Designing a minibinder against a cyclic nucleotide-binding domain

A phenylalanine on a β-strand is the landmark of this site, an aromatic ring with arginines, a lysine and threonines nearby. The target is a cyclic nucleotide-binding domain-containing protein from unclassified Elusimicrobiota, and the binder is a helical protein of 90 residues.

Target sequence: MQLEDQDIAWAKSAIQKTEFFALCTEDEMELLINGMGKESYRPGSTVLFQGEISSKLLLVQSGSVSIWARQGKDRMKLAELGPGSYFGEISLLTPRAATATVKAEAETEIISLPGEVVAALIKKRPVLESALKKKIEERLASRQKAIDNRE

Starting binder: DEKEVEKILDLVFEQPGPEELSNFFLEIIDDRRENDEDDKESLDKRLKKILRSYVEFAIKENGIKVPEDIIEEVMEALIKKFEKYEEENQ

The predicted pose of the binder on its target:
């Protein structure tokens, strides 16, 4: 997968719009960009499996993804995310398996950022670490509420 | 050594627990059914990568040193468990 200048420009803009990266220095931005990747997914393809420990933060560049939780044979659609949204954040601060499967709903392009670089940046800044923890807690709580309502 | 392999398998099943592992297996099975055969090799590589991450997590959390050949035997056992699970859930 070959990165183009427009991918780099897109990623820089998306990173700058994300609260966790608002204080990112130019050197830190270069570390993220140097480790970034791009993957294309056909409709129906799984981008991240429930149970997978992600080593990357994933950003939707184009297309859309759906978020699914599994409990036994039951699968529940929890959300749909469009361009500019991210996922894979639950594994960033501590090793933890993904709590949901992420599937491409359309032809979808995903930008990946190296998770260890992201985590290091956030851990240096307690305000950003707290914001990420709160977001993780909000997403886990939202997913649990959806599961409970499907009883 | 089979005794050492079984010990590590027991540690893997403490985290992820049996329910989490079975949910993951079912996600893989559904992906195989929903997608083209051309993606099967990629899916098998992802399965092995994820299973290896469980083994490495168990080893790290328990502060033990395990030779690579024992890790490979544990991996073979886990893959066989997936294959049996897949057969039972067709």

Every structure and effect described here comes from a computational prediction, and none is measured. Each round mutates the best binder so far, called the parent sequence. At the start, the binder's helices 2 and 3 flank that phenylalanine, the target's F49.

Round 1. P16V+E20N+L26M+G63A changes two residues with no steady target contact, P16 and G63, and two on helix 2: E20 grazes the target's A97, and L26 rests against its R70 and G72. The predicted outcome is better engagement, and this becomes the parent sequence. N20 settles against A97, while M26 keeps only R70. The binder's E27 gains a salt bridge to the target's R75, and its N23 loses a hydrogen bond to G72. Closer packing and the added charge pair may help, but no single mutation can be credited.

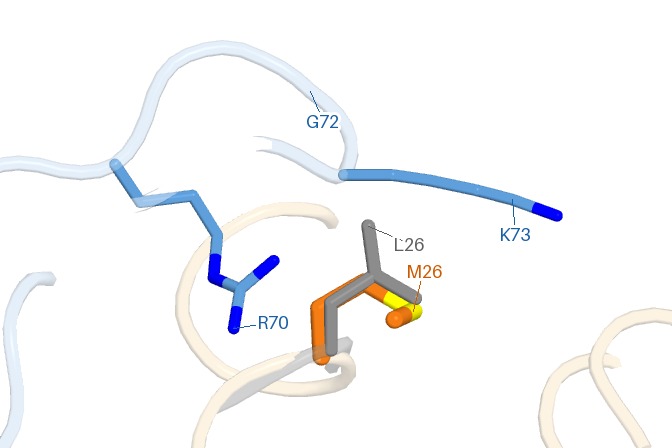
L26M beside the target's R70, G72 and K73, with the old side chain gray, the new one orange and target residues blue. These views use one predicted model apiece and draw its polar contacts as dashes; only those that persist from model to model count as bonds in the text.

Round 2. N20E+F24W+M26Q+D30E alters four helix 2 residues, which respectively touch the target's A97, F49, R70 and the R70/R75 pair. Grafting these onto the parent sequence is predicted to loosen its grip greatly. The binder has no reliable placement, so new contacts cannot be read. Tryptophan may be too bulky beside F49, though that is only one candidate.

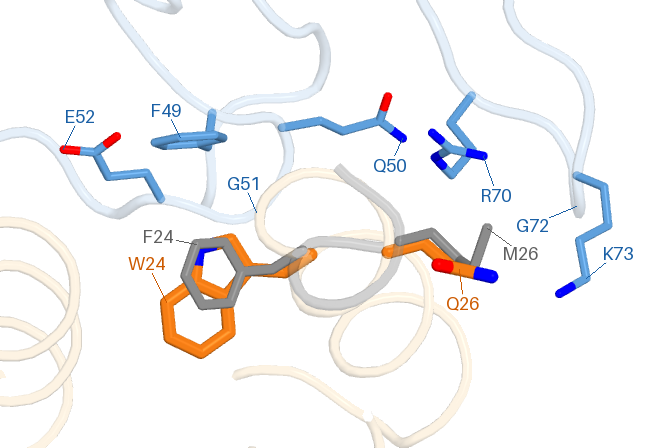
F24W+M26Q with the target's F49, Q50, R70 and G72.

Round 3. E27V+R46I replaces two well-connected residues. E27 lies against the target's F49, forms salt bridges with R70 and R75, and hydrogen-bonds to T101. The binder's R46, on helix 3, touches F49 and hydrogen-bonds to the backbone of the target's T46 and V47. The variant shows a large loss in predicted affinity. Both replacements still touch F49, but neither side chain can make polar bonds, which suggests that hydrophobic contact alone is insufficient here.

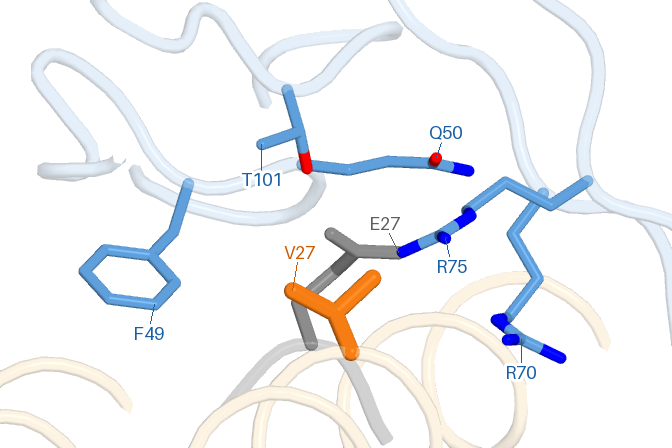
E27V among the target's F49, R70, R75 and T101.

Round 4. E27K+I50T reverses the charge facing the target's R70 and R75, and shrinks I50, a helix 3 residue resting on the target's E52. Introduced together, they are a major setback for predicted binding. No dependable complex emerges. Repulsion between lysine and the arginines is a plausible cause, although I50T may contribute.

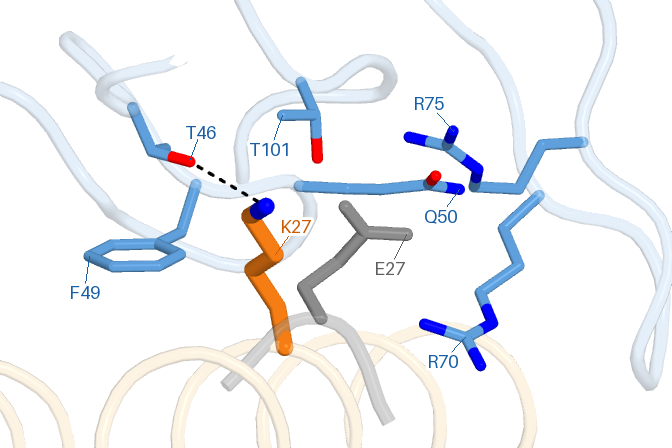
E27K with the target's F49, R70, R75 and T101.

Round 5. D31A+E34K+D39G+S53G removes three acids and a serine. D31 hydrogen-bonds to the target's T46 and touches F49, E34 pairs with R75 and K103, D39 pairs with R42, and S53 brushes the target's I53. Modelled engagement is essentially unchanged, and the parent sequence stays. A31 only grazes F49, K34 sits near the like-charged K103, and neither glycine makes steady contact. These polar contacts seem dispensable, perhaps because water competes for them at the interface's edge.

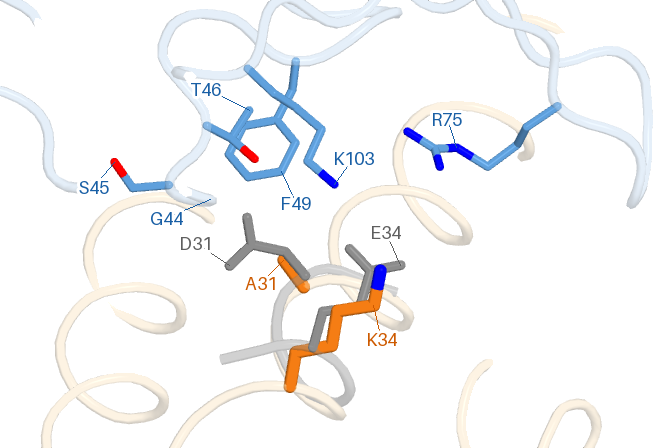
D31A+E34K near the target's T46, F49, R75 and K103.

Round 6. E27K+D31E again puts lysine in place of the glutamate that pairs with the target's arginines, and lengthens the acid that touches its T46 and F49. The computed grip weakens sharply, and the binder's position is uncertain. I50 is intact this time, so the mutation shared with round 4, E27K, is the leading suspect.

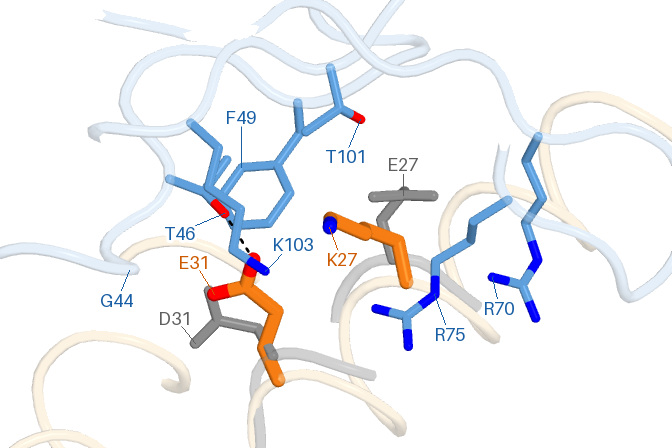
E27K+D31E with the target's T46, F49, R70 and R75.

Round 7. D31A+N35L removes the hydrogen bond to the target's T46 and changes a loop residue that skims its G44 and S45. Predicted affinity holds about level, and neither mutation is kept. A31 still sits against F49, L35 finds no steady partner, and the binder's E34 loses both salt bridges. As in round 5, the acids at 31 and 34 appear to add little.

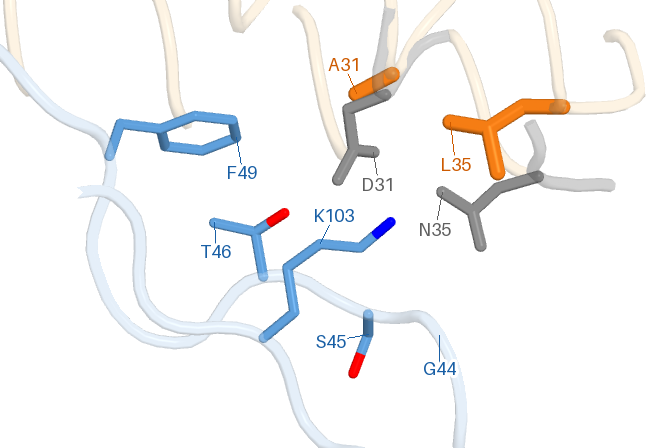
D31A+N35L near the target's G44, S45, T46 and F49.

Round 8. F24V+F57S removes two aromatic rings, F24 against the target's F49 and F57, on helix 3, against its I53. The pair is a setback for modelled binding. V24 touches G51 instead of F49, S57 scarcely reaches I53, and the binder's E27 loses its hydrogen bond to T101. The smaller side chains probably bury less hydrophobic surface and let helix 2 shift.

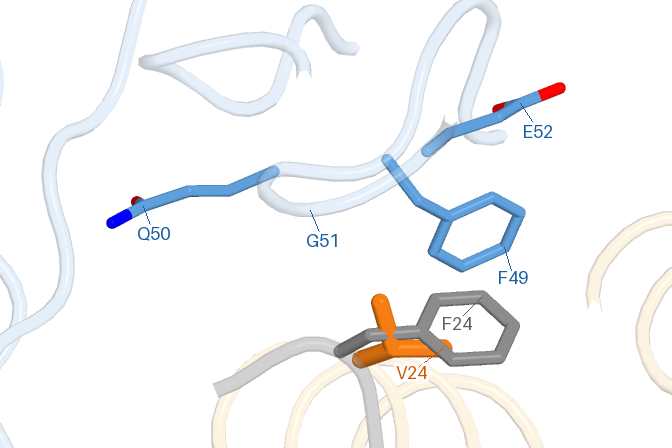
F24V beside the target's F49, Q50 and G51.

Round 9. N23T+E27D+E34R+R46M changes N23, which leans on the target's R70, along with the two glutamates that pair with its basic residues and the arginine that bonds to its backbone. The predicted outcome is far poorer engagement. T23 adds contact with the target's Q50. D27 keeps R70 and T101 but misses R75, R34 bonds to the backbone of G44 but lies near the positive K103, and M46 merely touches F49. The shorter acid and lost backbone bonds could both be costly.

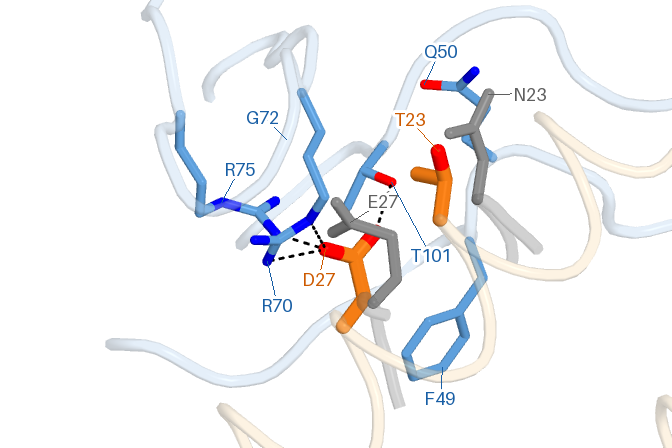
E27D+N23T with the target's Q50, R70, R75 and T101.

Round 10. E27N+D30E+E34D+L43A varies three acids facing the target's R70, R75 and K103, and trims a helix 3 leucine that touches F49. Grafted onto the parent sequence, the set loosens the predicted grip. N27 hydrogen-bonds to R70 and T101 but cannot form salt bridges. E30 and D34 keep theirs, while A43 falls out of contact. Lost charge at 27, lost packing at 43, or both may explain the decline.

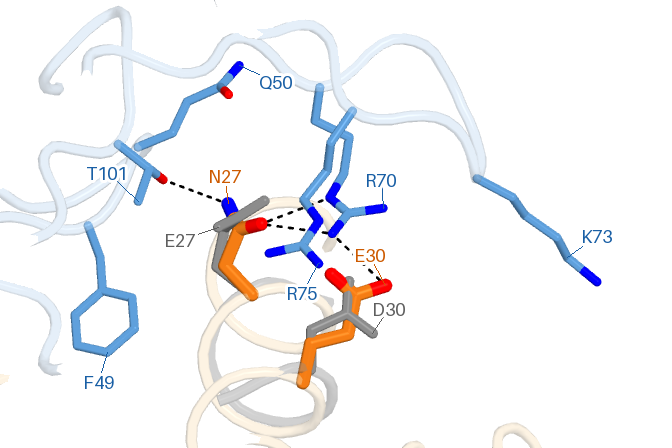
E27N+D30E with the target's R70, R75 and T101.

Round 11. N20Y+E27Q+I28L+D30H replaces two acids paired with the target's R70 and R75, plus N20 against A97 and I28 against F49. Computed affinity drops steeply, and no trustworthy arrangement is found. Stripping both negative charges from beside the arginines is a likely reason, though the larger tyrosine could also interfere.

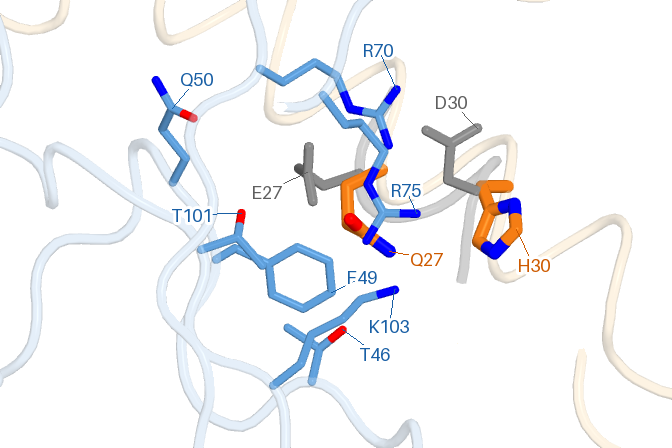
E27Q+D30H with the target's F49, R70 and R75.

Round 12. E27R+D31R+N35R+L43A puts arginines at positions facing the target's R70 and R75, its T46, and its G44 and S45, and trims L43 beside F49. This is a severe setback for predicted binding. The binder cannot be placed with confidence, plausibly because so much positive charge meets an already basic surface.

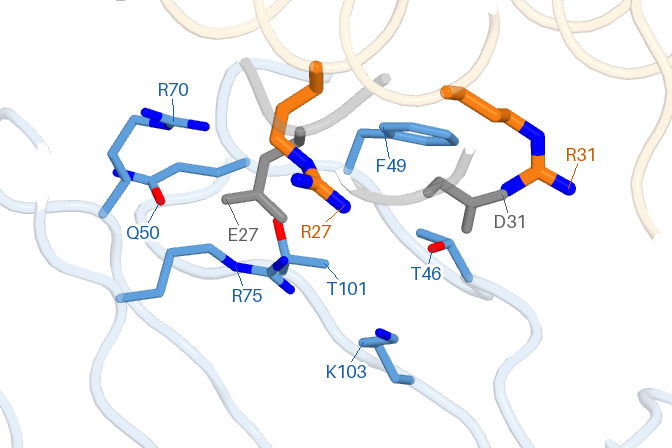
E27R+D31R with the target's T46, R70, R75 and K103.

Round 13. M26F+E34Q+D39E+N89Q changes M26 against the target's R70, E34 paired with R75 and K103, D39 paired with R42, and N89, which grazes K73 from helix 4. Predicted engagement is about the same, so the parent sequence stands. F26 touches both R70 and K73, Q34 loses steady contact, E39 retains its salt bridge, and Q89 still grazes K73. Position 26 apparently has room for a ring, with no evident benefit.

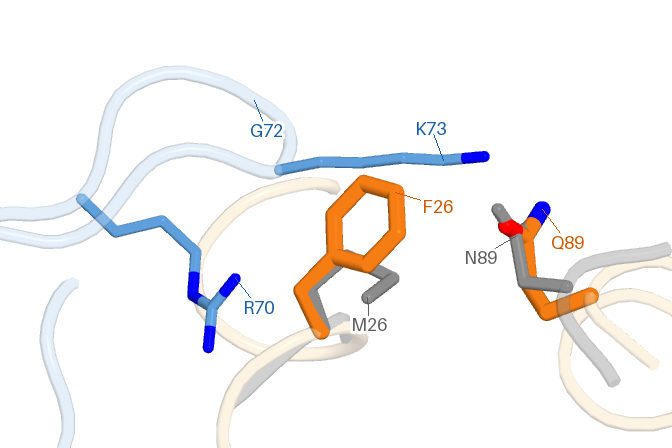
M26F+N89Q beside the target's R70, G72 and K73.

Round 14. I28M+D39E swaps a branched side chain against the target's F49 for a flexible one, and lengthens the acid paired with its R42. The modelled grip improves, and this becomes the parent sequence. M28 stays on F49, and E39 now lies against R42 as well as forming the salt bridge. The binder's L43 leaves F49, and its E34 loses K103. Methionine may fit the ring better, since D39E brings no net gain in round 13, but neither mutation is tested alone.

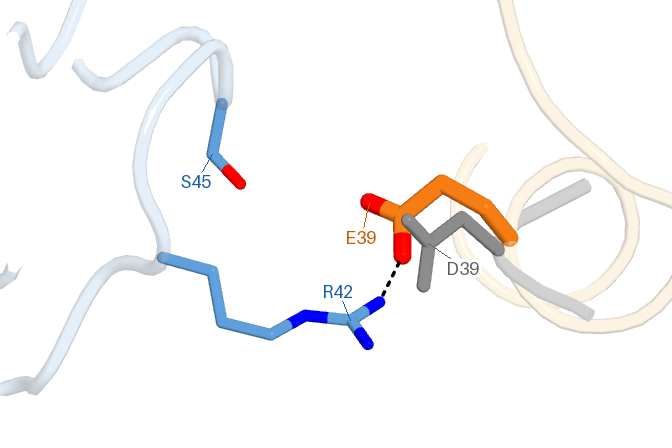
D39E near the target's R42 and S45.

Round 15. F25D+N89L changes F25, a helix 2 residue without steady target contact, and N89, which just reaches the target's K73. The variant loses predicted affinity. Neither new residue makes steady contact, so the interface offers little explanation. F25 may support the binder's own fold, a job that aspartate would do poorly.

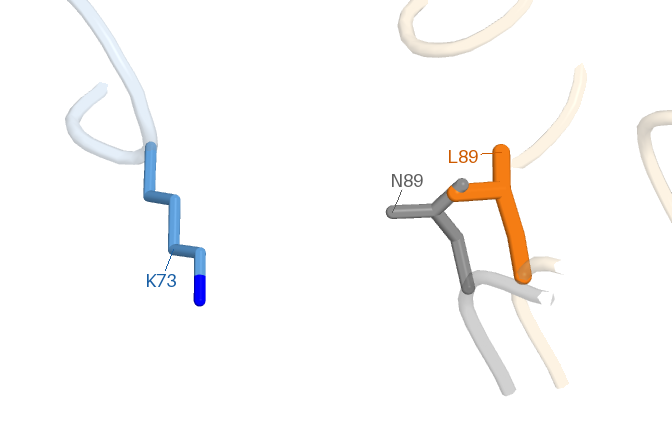
N89L near the target's K73.

Round 16. F25D+Y54F repeats the aspartate substitution away from the target and removes the hydroxyl from Y54, a helix 3 residue that hydrogen-bonds to the backbone of the target's G51 and touches G51 and I53. Together they are a large setback for computed binding. F54 rests on the target's E52 and I53, without the hydrogen bond. The steeper fall than in round 15 suggests that the hydroxyl matters, although Y54F is not isolated.

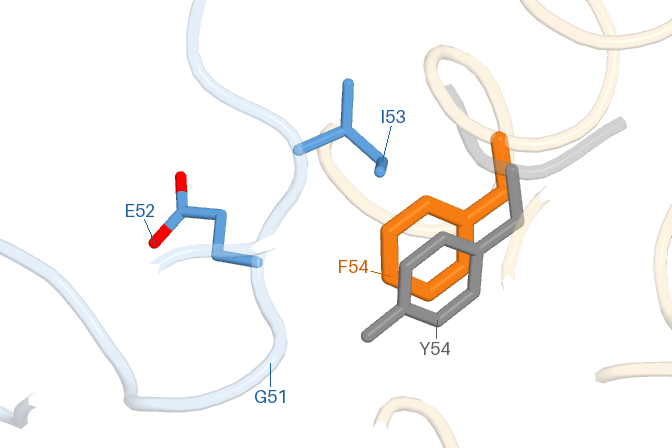
Y54F beside the target's G51, E52 and I53.

The best design is the one from round 14, carrying P16V+E20N+L26M+I28M+D39E+G63A. It has a confidently modelled interface and is predicted to bind better than the start.

Final binder: DEKEVEKILDLVFEQVGPENLSNFFMEMIDDRRENDEDEKESLDKRLKKILRSYVEFAIKENAIKVPEDIIEEVMEALIKKFEKYEEENQ

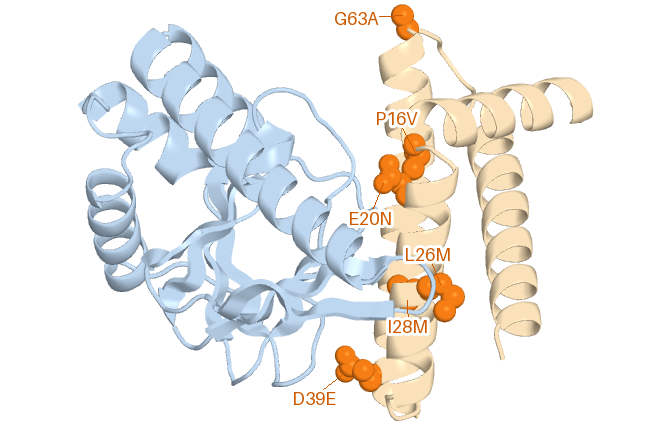
The final complex, with the target pale blue, the binder pale orange and side chains that differ from the start as orange spheres.

The predictions favor a binder that surrounds the target's F49 with nonpolar surface and meets the neighboring arginines with acids. Glutamate at binder position 27 has the strongest support: it reaches R70, R75 and T101, and every variant replacing it fares worse, though always alongside other mutations. An acid at 30 also pairs with R70. Phenylalanine at 24 and methionine at 28 cover F49, while phenylalanine at 57 covers the target's I53 and P95. The binder's R46 and Y54 supply hydrogen bonds to the target's backbone and look worth keeping.

Binder positions 31, 34 and 39 are more tolerant, although the best design has glutamate at 39 against the target's R42. The predictions argue against positive charge at 27, shrinking the aromatic pair at 24 and 57, and placing aspartate at 25, even though that position makes no steady contact with the target.